# Side-chain replacements in a minibinder against a Helicobacter DUF1353 protein

An exposed β-strand offers a binder backbone hydrogen bonds, but these say little about which side chains belong beside it. At this site on a DUF1353 domain-containing protein from Helicobacter, such a strand adjoined a loop of mixed aromatic, proline and charged residues. The chemical problem for a 70-residue minibinder was to complement both surfaces at once. All structures and binding effects described here were predicted by computation, and none was measured.

Target sequence: MSKFRDPLHVKVLDDGKHYEVLQTFTYYLDSNKEALLKVEQGFITDFASVPRVFWSIYPPFGRYTKCAVLHDRLCVAFLNKELWNNVAVDKDKLPAVLQNRFIRRYEADQLFLESMKAIKVNAFTRSVLYACVRVYAIFKYGFKA

Starting binder sequence: QKYDSAYIFMEEDEDGNFTYIFTVDDGSKYKIYEDNDGNIDYYSYDKNGKEKRISFRRFVRDFIDKLENQ

Predicted complex (target, then binder):
């Protein structure tokens, strides 16, 4: 069963590069479906999680699209020094290890991989995309990001 | 006047198949269907709403390249 239940609705903005989420969607962190992350309506993404050089091979629109949007949201939260609480539907339902804790870039990247596994993105595609975000993060922010 | 250039809607059915609907402000419409086995079909729609299967390369040319040239 997919950990994403909501449809994805996005609007391509007039620069052709940014996309606005029109409808909040959620991701279940755990099997009992109580720990929910959200990407809120109004969030703007450029699909940075899918490298532009590969858009003729790996367009941002595939089985992994919600995973990429969620990842972009968490990366923004990392840059803004947001707590996991800020991206939770109900912060009190978060696993205790995440409560009141800042989002690390590594955690956002690992969740990208895990969410792709959950919706059965093939192993080659998910490995390539995960490697891309990890390499970028290490060069940009250092090994411990 | 600022107009949005396209809308993208995606949902998964109970069997794990994905449907993507792309609507463009110029009236163009496209669909991607990905089944649970990873087979992907691409569609465009003519002015009368008639569905026509197209290639991935044509979808990239007609939709992706159009967005990037804005």
């Amino acid at each position: 069963m997919s950990k994403f239940r909501d449809p994805l609705h996005v609007k391509v903005l007039d620069d052709g590069k940014h996309y606005e989420v029109l409808q909040t969607f959620t991701y279940y962190l755990d099997s009992n479906k109580e720990a929910l992350l959200k990407v809120e309506q109004g969030f703007i993404t450029d699909f940075a999680s899918v490298p532009r050089v590969f858009w003729s091979i790996y367009p941002p629109f595939g089985r992994y699209t919600k995973c990429a949007v969620l990842h972009d949201r968490l990366c923004v939260a990392f840059l803004n020094k947001e707590l996991w609480n800020n991206v939770a539907v109900d912060k009190d339902k978060l696993p205790a290890v995440l409560q009141n804790r800042f989002i690390r870039r590594y955690e956002a990247d690992q969740l990208f991989l895990e969410s792709m596994k959950a919706i059965k993105v093939n192993a080659f595609t998910r490995s390539v995309l995960y490697a891309c975000v990890r390499v970028y993060a290490i060069f940009k922010y250092g090994f411990k990001a | 006047q600022k107009y949005d250039s396209a809308y993208i809607f995606m949902e998964e059915d109970e069997d794990g198949n994905f449907t993507y609907i792309f609507t463009v402000d110029d009236g163009s419409k496209y669909k991607i269907y990905e089944d649970n086995d990873g087979n992907i079909d691409y569609y465009s729609y003519d002015k009368n709403g008639k569905e026509k299967r197209i290639s991935f390369r044509r979808f990239v040319r007609d939709f992706i390249d159009k967005l990037e040239n804005q």

In the starting model, the binder's first strand paired with the target through backbone hydrogen bonds from A6, I8 and M10 to target V12, V10 and L8. Its other strands and helix lay against the region around target F61. Each round was compared with the working design, meaning the highest-scoring variant up to that point.

## Round 1: N36K

The loop replacement N36K scored level with the starting design and was not kept. Asparagine and lysine both only grazed target R63, so the added positive charge probably had little to act on. A new contact between binder I64 and target W55 brought no evident advantage.

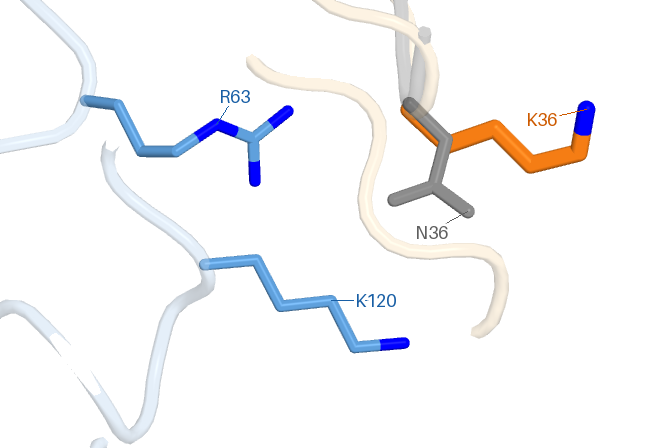
N36K is shown with target R63 and K120, with the old side chain in gray, the new one in orange and target residues in blue. These views use one predicted model apiece and draw its polar contacts as dashes; the description keeps to bonds found in a majority of the models.

## Round 2: A6L

With A6L in the first strand, the variant scored below the working design and was set aside. Alanine had packed against target V12 while hydrogen-bonding to its backbone. The leucine variant could not be placed reliably on the target, which suggested, without showing directly, that a bulky side chain obstructed strand pairing here.

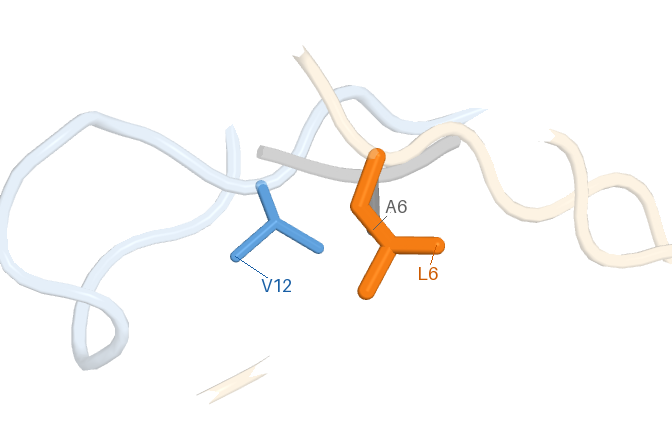
A6L is shown beside target V12.

## Round 3: E68K

Reversing a charge on the helix with E68K left the score about unchanged, and glutamate stayed. Its salt bridge to target R52 disappeared, and lysine found no lasting partner. The bridge apparently contributed little, as is common for ion pairs that compete with water.

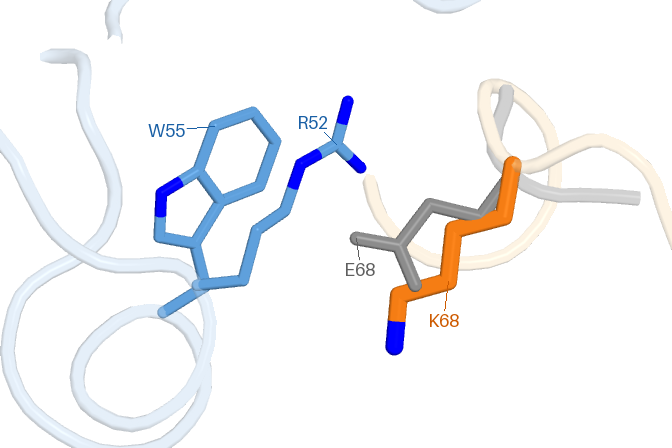
E68K is shown with target R52 and W55.

## Round 4: D4P, A6S and F18M

Together, D4P, A6S and F18M scored on a par with the working design and were not adopted. Proline in the binder's opening loop gave up the salt bridge to target K11. Serine preserved both the backbone bond and the packing with target V12, consistent with position 6 accepting a small residue. On the second strand, methionine lay against target R63 as phenylalanine had, while binder Y20 lost contact with target F61.

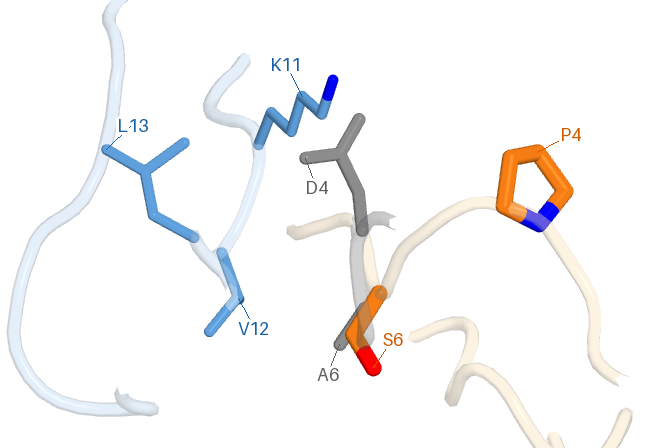
A6S and D4P are shown with target K11, V12 and L13.

## Round 5: A6Y, F9E and F22M

The strand replacements A6Y, F9E and F22M scored far below the working design and were discarded. The original residues had rested on target V12, on P7 and H9, and on F61, respectively, but the variant yielded no dependable model of the complex. Crowding by tyrosine at position 6 would agree with the leucine result, although either of the other changes could have contributed.

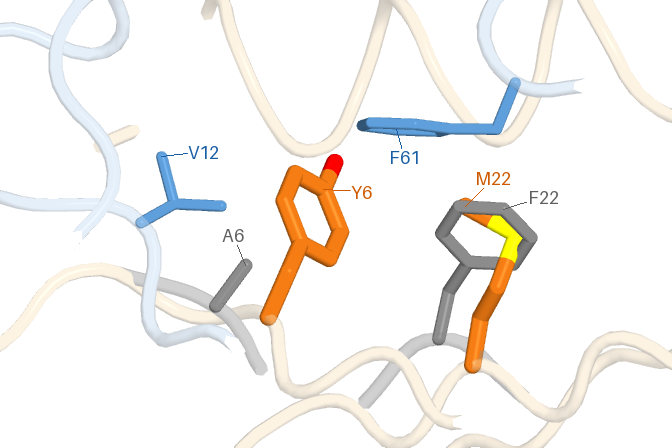
A6Y and F22M are shown with target V12 and F61.

## Round 6: F56Y

F56Y, in the helix, scored about the same as the working design, which remained unchanged. Phenylalanine had packed against target S56 and P59. Tyrosine kept the P59 contact and hydrogen-bonded to the backbone of target W55, while binder D4 came near the like-charged target D14. The new bond may only have repaid the cost of taking a hydroxyl out of water.

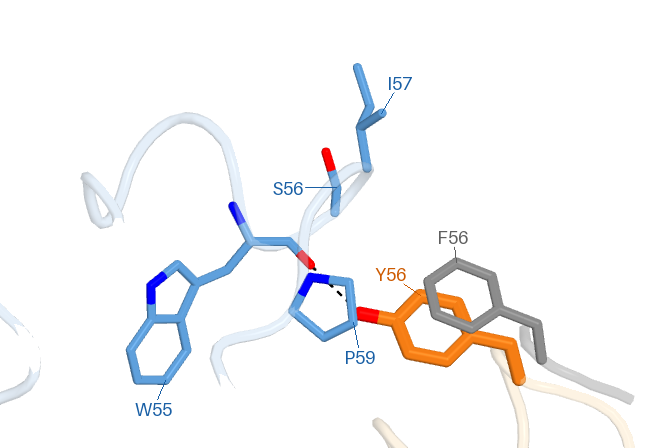
F56Y is shown with target W55, S56, I57 and P59.

## Round 7: K2R

The conservative replacement K2R made no appreciable difference to the score and was not retained. Near the binder's N-terminus, either basic side chain merely brushed target D14, without forming a salt bridge. Added contacts from binder F56 to target I57 and from binder I64 to target W55 did not lift the variant.

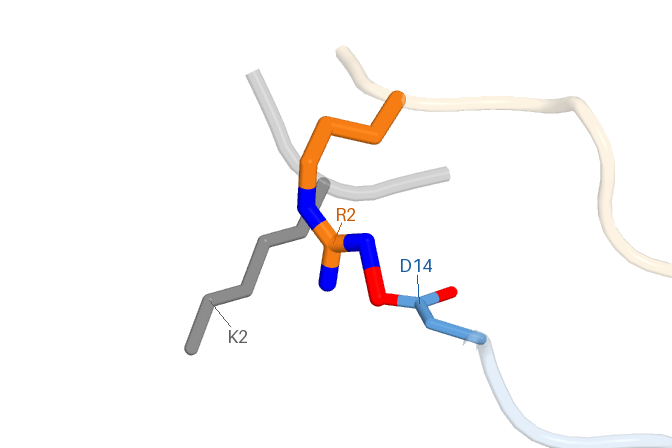
K2R is shown near target D14, with the old binder superimposed on the new pose.

## Round 8: Y20G

Y20G, in the second strand, scored far above the working design and took its place. Tyrosine had seemed well engaged, packing against target F61 and G62 and hydrogen-bonding to the backbone of G62 and R63. Glycine made no persistent contact of its own. However, binder M10 and I32 now reached target F61, and binder F18 reached G62.

The likely explanation was that the tyrosine ring had held the target loop away from the surrounding sheet. Without it, target F61 could settle among several nonpolar side chains. A residue rich in contacts may therefore still prevent a better fit by its neighbours.

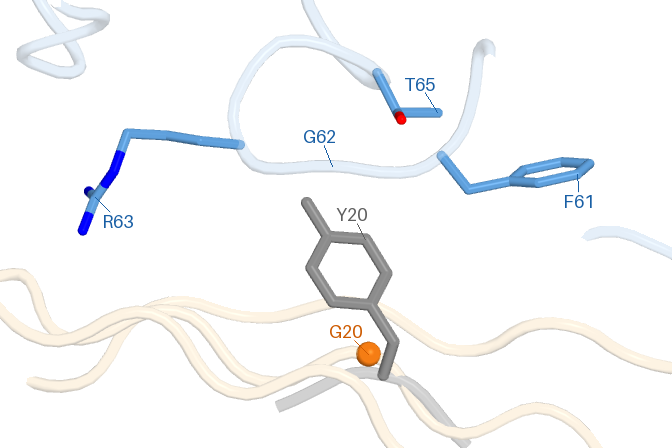
Y20G is shown with target F61, G62, R63 and T65.

## Round 9: F9Y

Made on the design carrying G20, F9Y scored level with it and was not kept. Both rings packed from the first strand against target P7 and H9. The added hydroxyl gained no partner, so the ring appeared to supply the interaction.

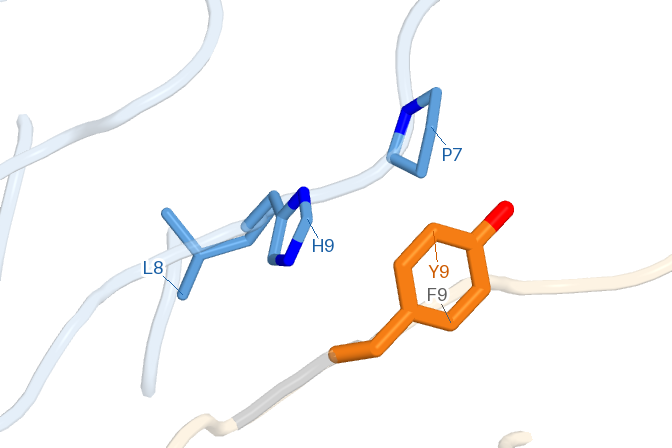
F9Y is shown with target P7, L8 and H9.

## Round 10: Y7D, F18M and Q70L

The combination of Y7D, F18M and Q70L scored above the working design, and all three were carried forward. In the first strand, tyrosine had leaned on target K11 and L22, whereas aspartate packed against target H9 and hydrogen-bonded to it, a natural pairing of carboxylate and imidazole. Methionine kept the contact with target R63 but not G62. At the C-terminus, leucine reached target V12, where glutamine had lacked a stable contact.

Elsewhere, binder M10, F59 and F63 gained packing against target G62, F61 and P60, respectively, while binder I8 lost target V12 and binder I64 lost target F61. This round alone could not assign the gain to any one replacement.

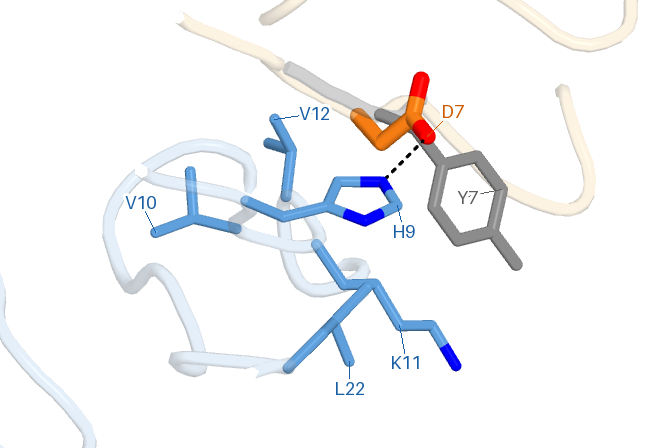
Y7D is shown with target H9, V10, K11, V12 and L22.

## Round 11: D7Y

Restoring tyrosine with D7Y scored below the new working design, so aspartate remained. Packing against target K11 and L22 returned at the expense of the hydrogen bond to H9, and binder F59 and F63 lost their contacts with target F61 and P60. Because M18 and L70 were still present, this reversal isolated position 7 and indicated that aspartate had contributed to the preceding gain.

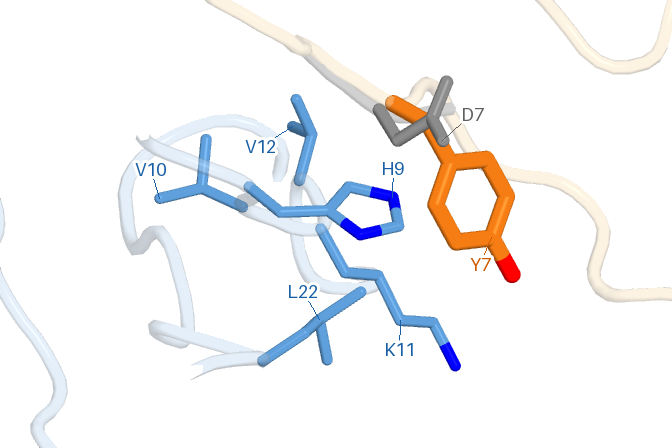
D7Y is shown with target H9, V10, K11, V12 and L22.

## Round 12: F56W

The larger ring of F56W scored below the working design and was rejected. Phenylalanine by now lay along target S56, I57, Y58 and P59, of which tryptophan retained only Y58 and P59. Binder Y42 gained a contact with target P59, but the helix residues F59, F63 and L67 lost theirs with target F61, P60 and W55. The indole may have been too large to let the helix sit closely.

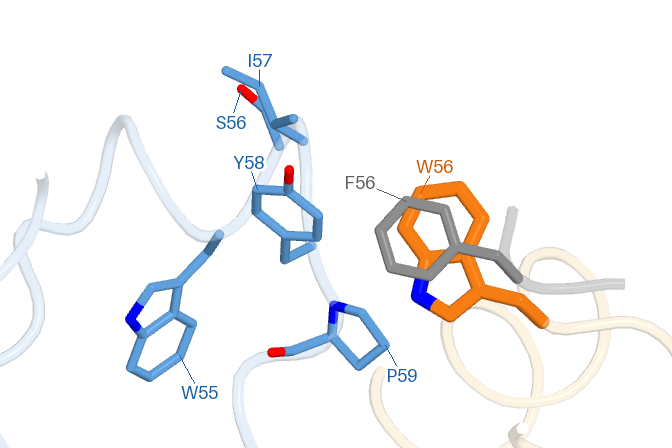
F56W is shown with target W55, S56, I57, Y58 and P59.

## Round 13: F9Y, M10I and E12Y

Changing the first strand with F9Y, M10I and E12Y gave a variant that scored far below the working design, and none was kept. Y9 retained the contacts with target P7 and H9. Isoleucine kept the backbone bond to target L8 and the packing against L8 and T65, but lacked methionine's reach to F61 and G62. Y12 exchanged glutamate's hydrogen bond to target S2 and salt bridge to R63 for a bond to the R63 backbone and packing against R63 and K66.

Binder D7 also parted from target H9, and binder I32 from target F61, although binder I64 and L67 gained contact with that ring. Since F9Y alone had been neutral, the shorter, branched isoleucine and the loss of glutamate were the likelier causes, but their effects could not be separated.

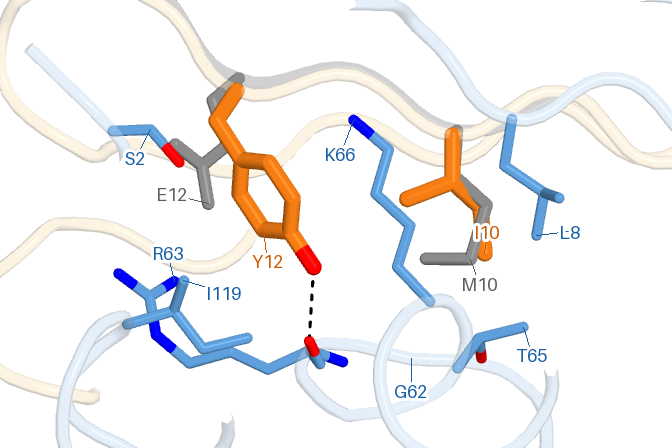
M10I and E12Y are shown with target S2, L8, G62, R63, T65, K66 and I119.

## Round 14: F22V

F22V, in the second strand, scored far below the working design, and phenylalanine was retained. Its ring had packed against target F61, whereas valine made no sustained contact. Binder F59, F63 and L67 again lost packing against target F61, P60 and W55, and a new hydrogen bond from binder E34 to the target R63 backbone did not compensate. F22 thus appeared to support the wider nonpolar cluster around target F61.

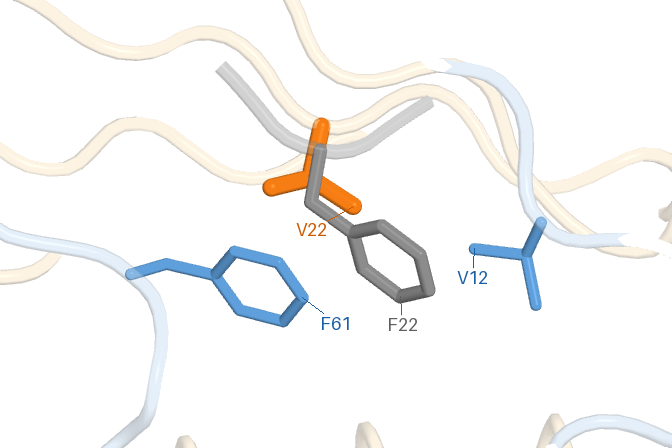
F22V is shown with target V12 and F61.

## Round 15: Y30L

With Y30L in the third strand, the variant scored above the working design and succeeded it. Tyrosine had made no consistent contact, and leucine only skimmed target F61. Binder V60 gained packing against target P60, while binder L67 lost target V12. These small changes did not clearly explain the gain, though better packing within the binder was a possibility.

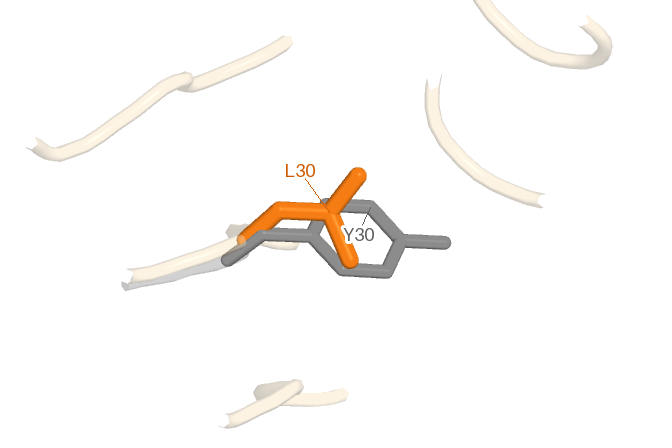
Y30L is shown with no target residue near enough to be drawn.

## Round 16: F63Y

The helix replacement F63Y scored about even with the design carrying L30 and was not adopted. Tyrosine preserved the packing against target W55, P60 and F61 and added a hydrogen bond to target Y19, while binder V60 lost contact with target P60. As at position 56, a hydrogen bond from a new tyrosine brought no net benefit.

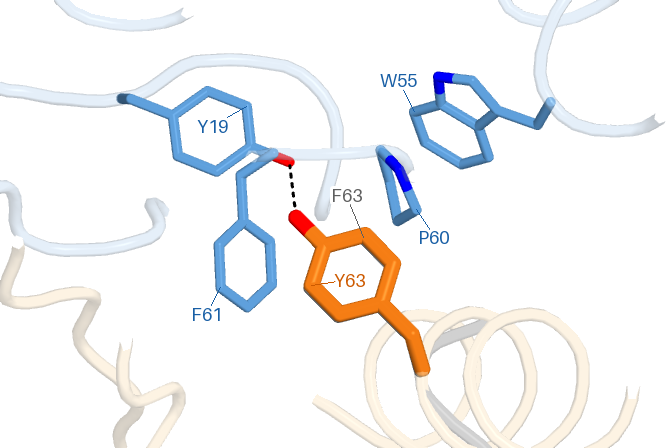
F63Y is shown with target Y19, W55, P60 and F61.

## Round 17: F56V

Shortening a helix side chain with F56V left the score essentially where it was, and the working design stood. Valine gave up the packing along target S56 to P59. Binder Y42 reached target P59, and binder V60 shifted from target P60 to W55, perhaps in compensation. Taken with tyrosine and tryptophan, this suggested that position 56 tolerated the loss of a ring better than its enlargement to an indole.

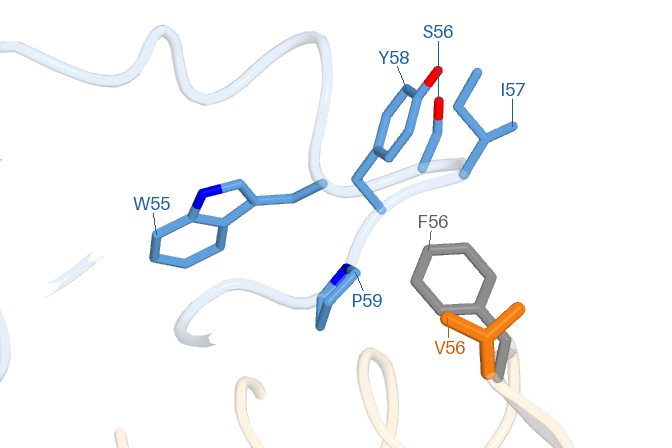
F56V is shown with target W55, S56, I57, Y58 and P59.

## The final design

The best design overall was that of round 15, which carried Y7D, F18M, Y20G, Y30L and Q70L. It scored far above the start, and its interface was predicted with confidence.

Final binder sequence: QKYDSADIFMEEDEDGNMTGIFTVDDGSKLKIYEDNDGNIDYYSYDKNGKEKRISFRRFVRDFIDKLENL

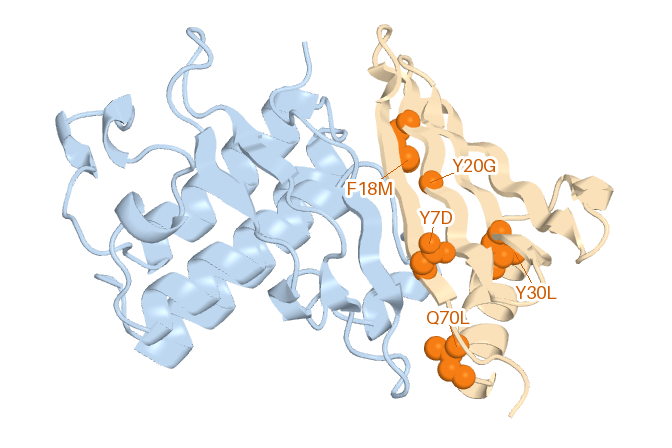
The whole final complex is shown with the target in pale blue, the binder in pale orange and side chains that differ from the start as orange spheres.

## What the target asks of a binder

Along the target's strand, the predictions favored backbone pairing through binder positions 6, 8 and 10. They preferred a small residue at 6, alanine or serine, and aspartate over tyrosine at 7, facing target H9. Either phenylalanine or tyrosine served at 9.

Around target F61, they favored a nonpolar pocket with room to receive the ring: glycine at binder position 20, phenylalanine at 22 and leucine nearby at 30. Binder I8, M10, I32, F59 and F63 completed the lining, and M18, E34 and the backbone of G16 and D35 engaged target R63, although most of these were not varied alone.

The predictions argued against bulk at binder position 6, tyrosine at 20, valine at 22, tryptophan at 56, and exchanging M10 and E12 together for isoleucine and tyrosine. Changes of charge at positions 36 and 68, and added hydroxyls at 9, 56 and 63, made little difference. Predicted binding appeared to depend chiefly on close strand pairing and an uncrowded fit around target F61.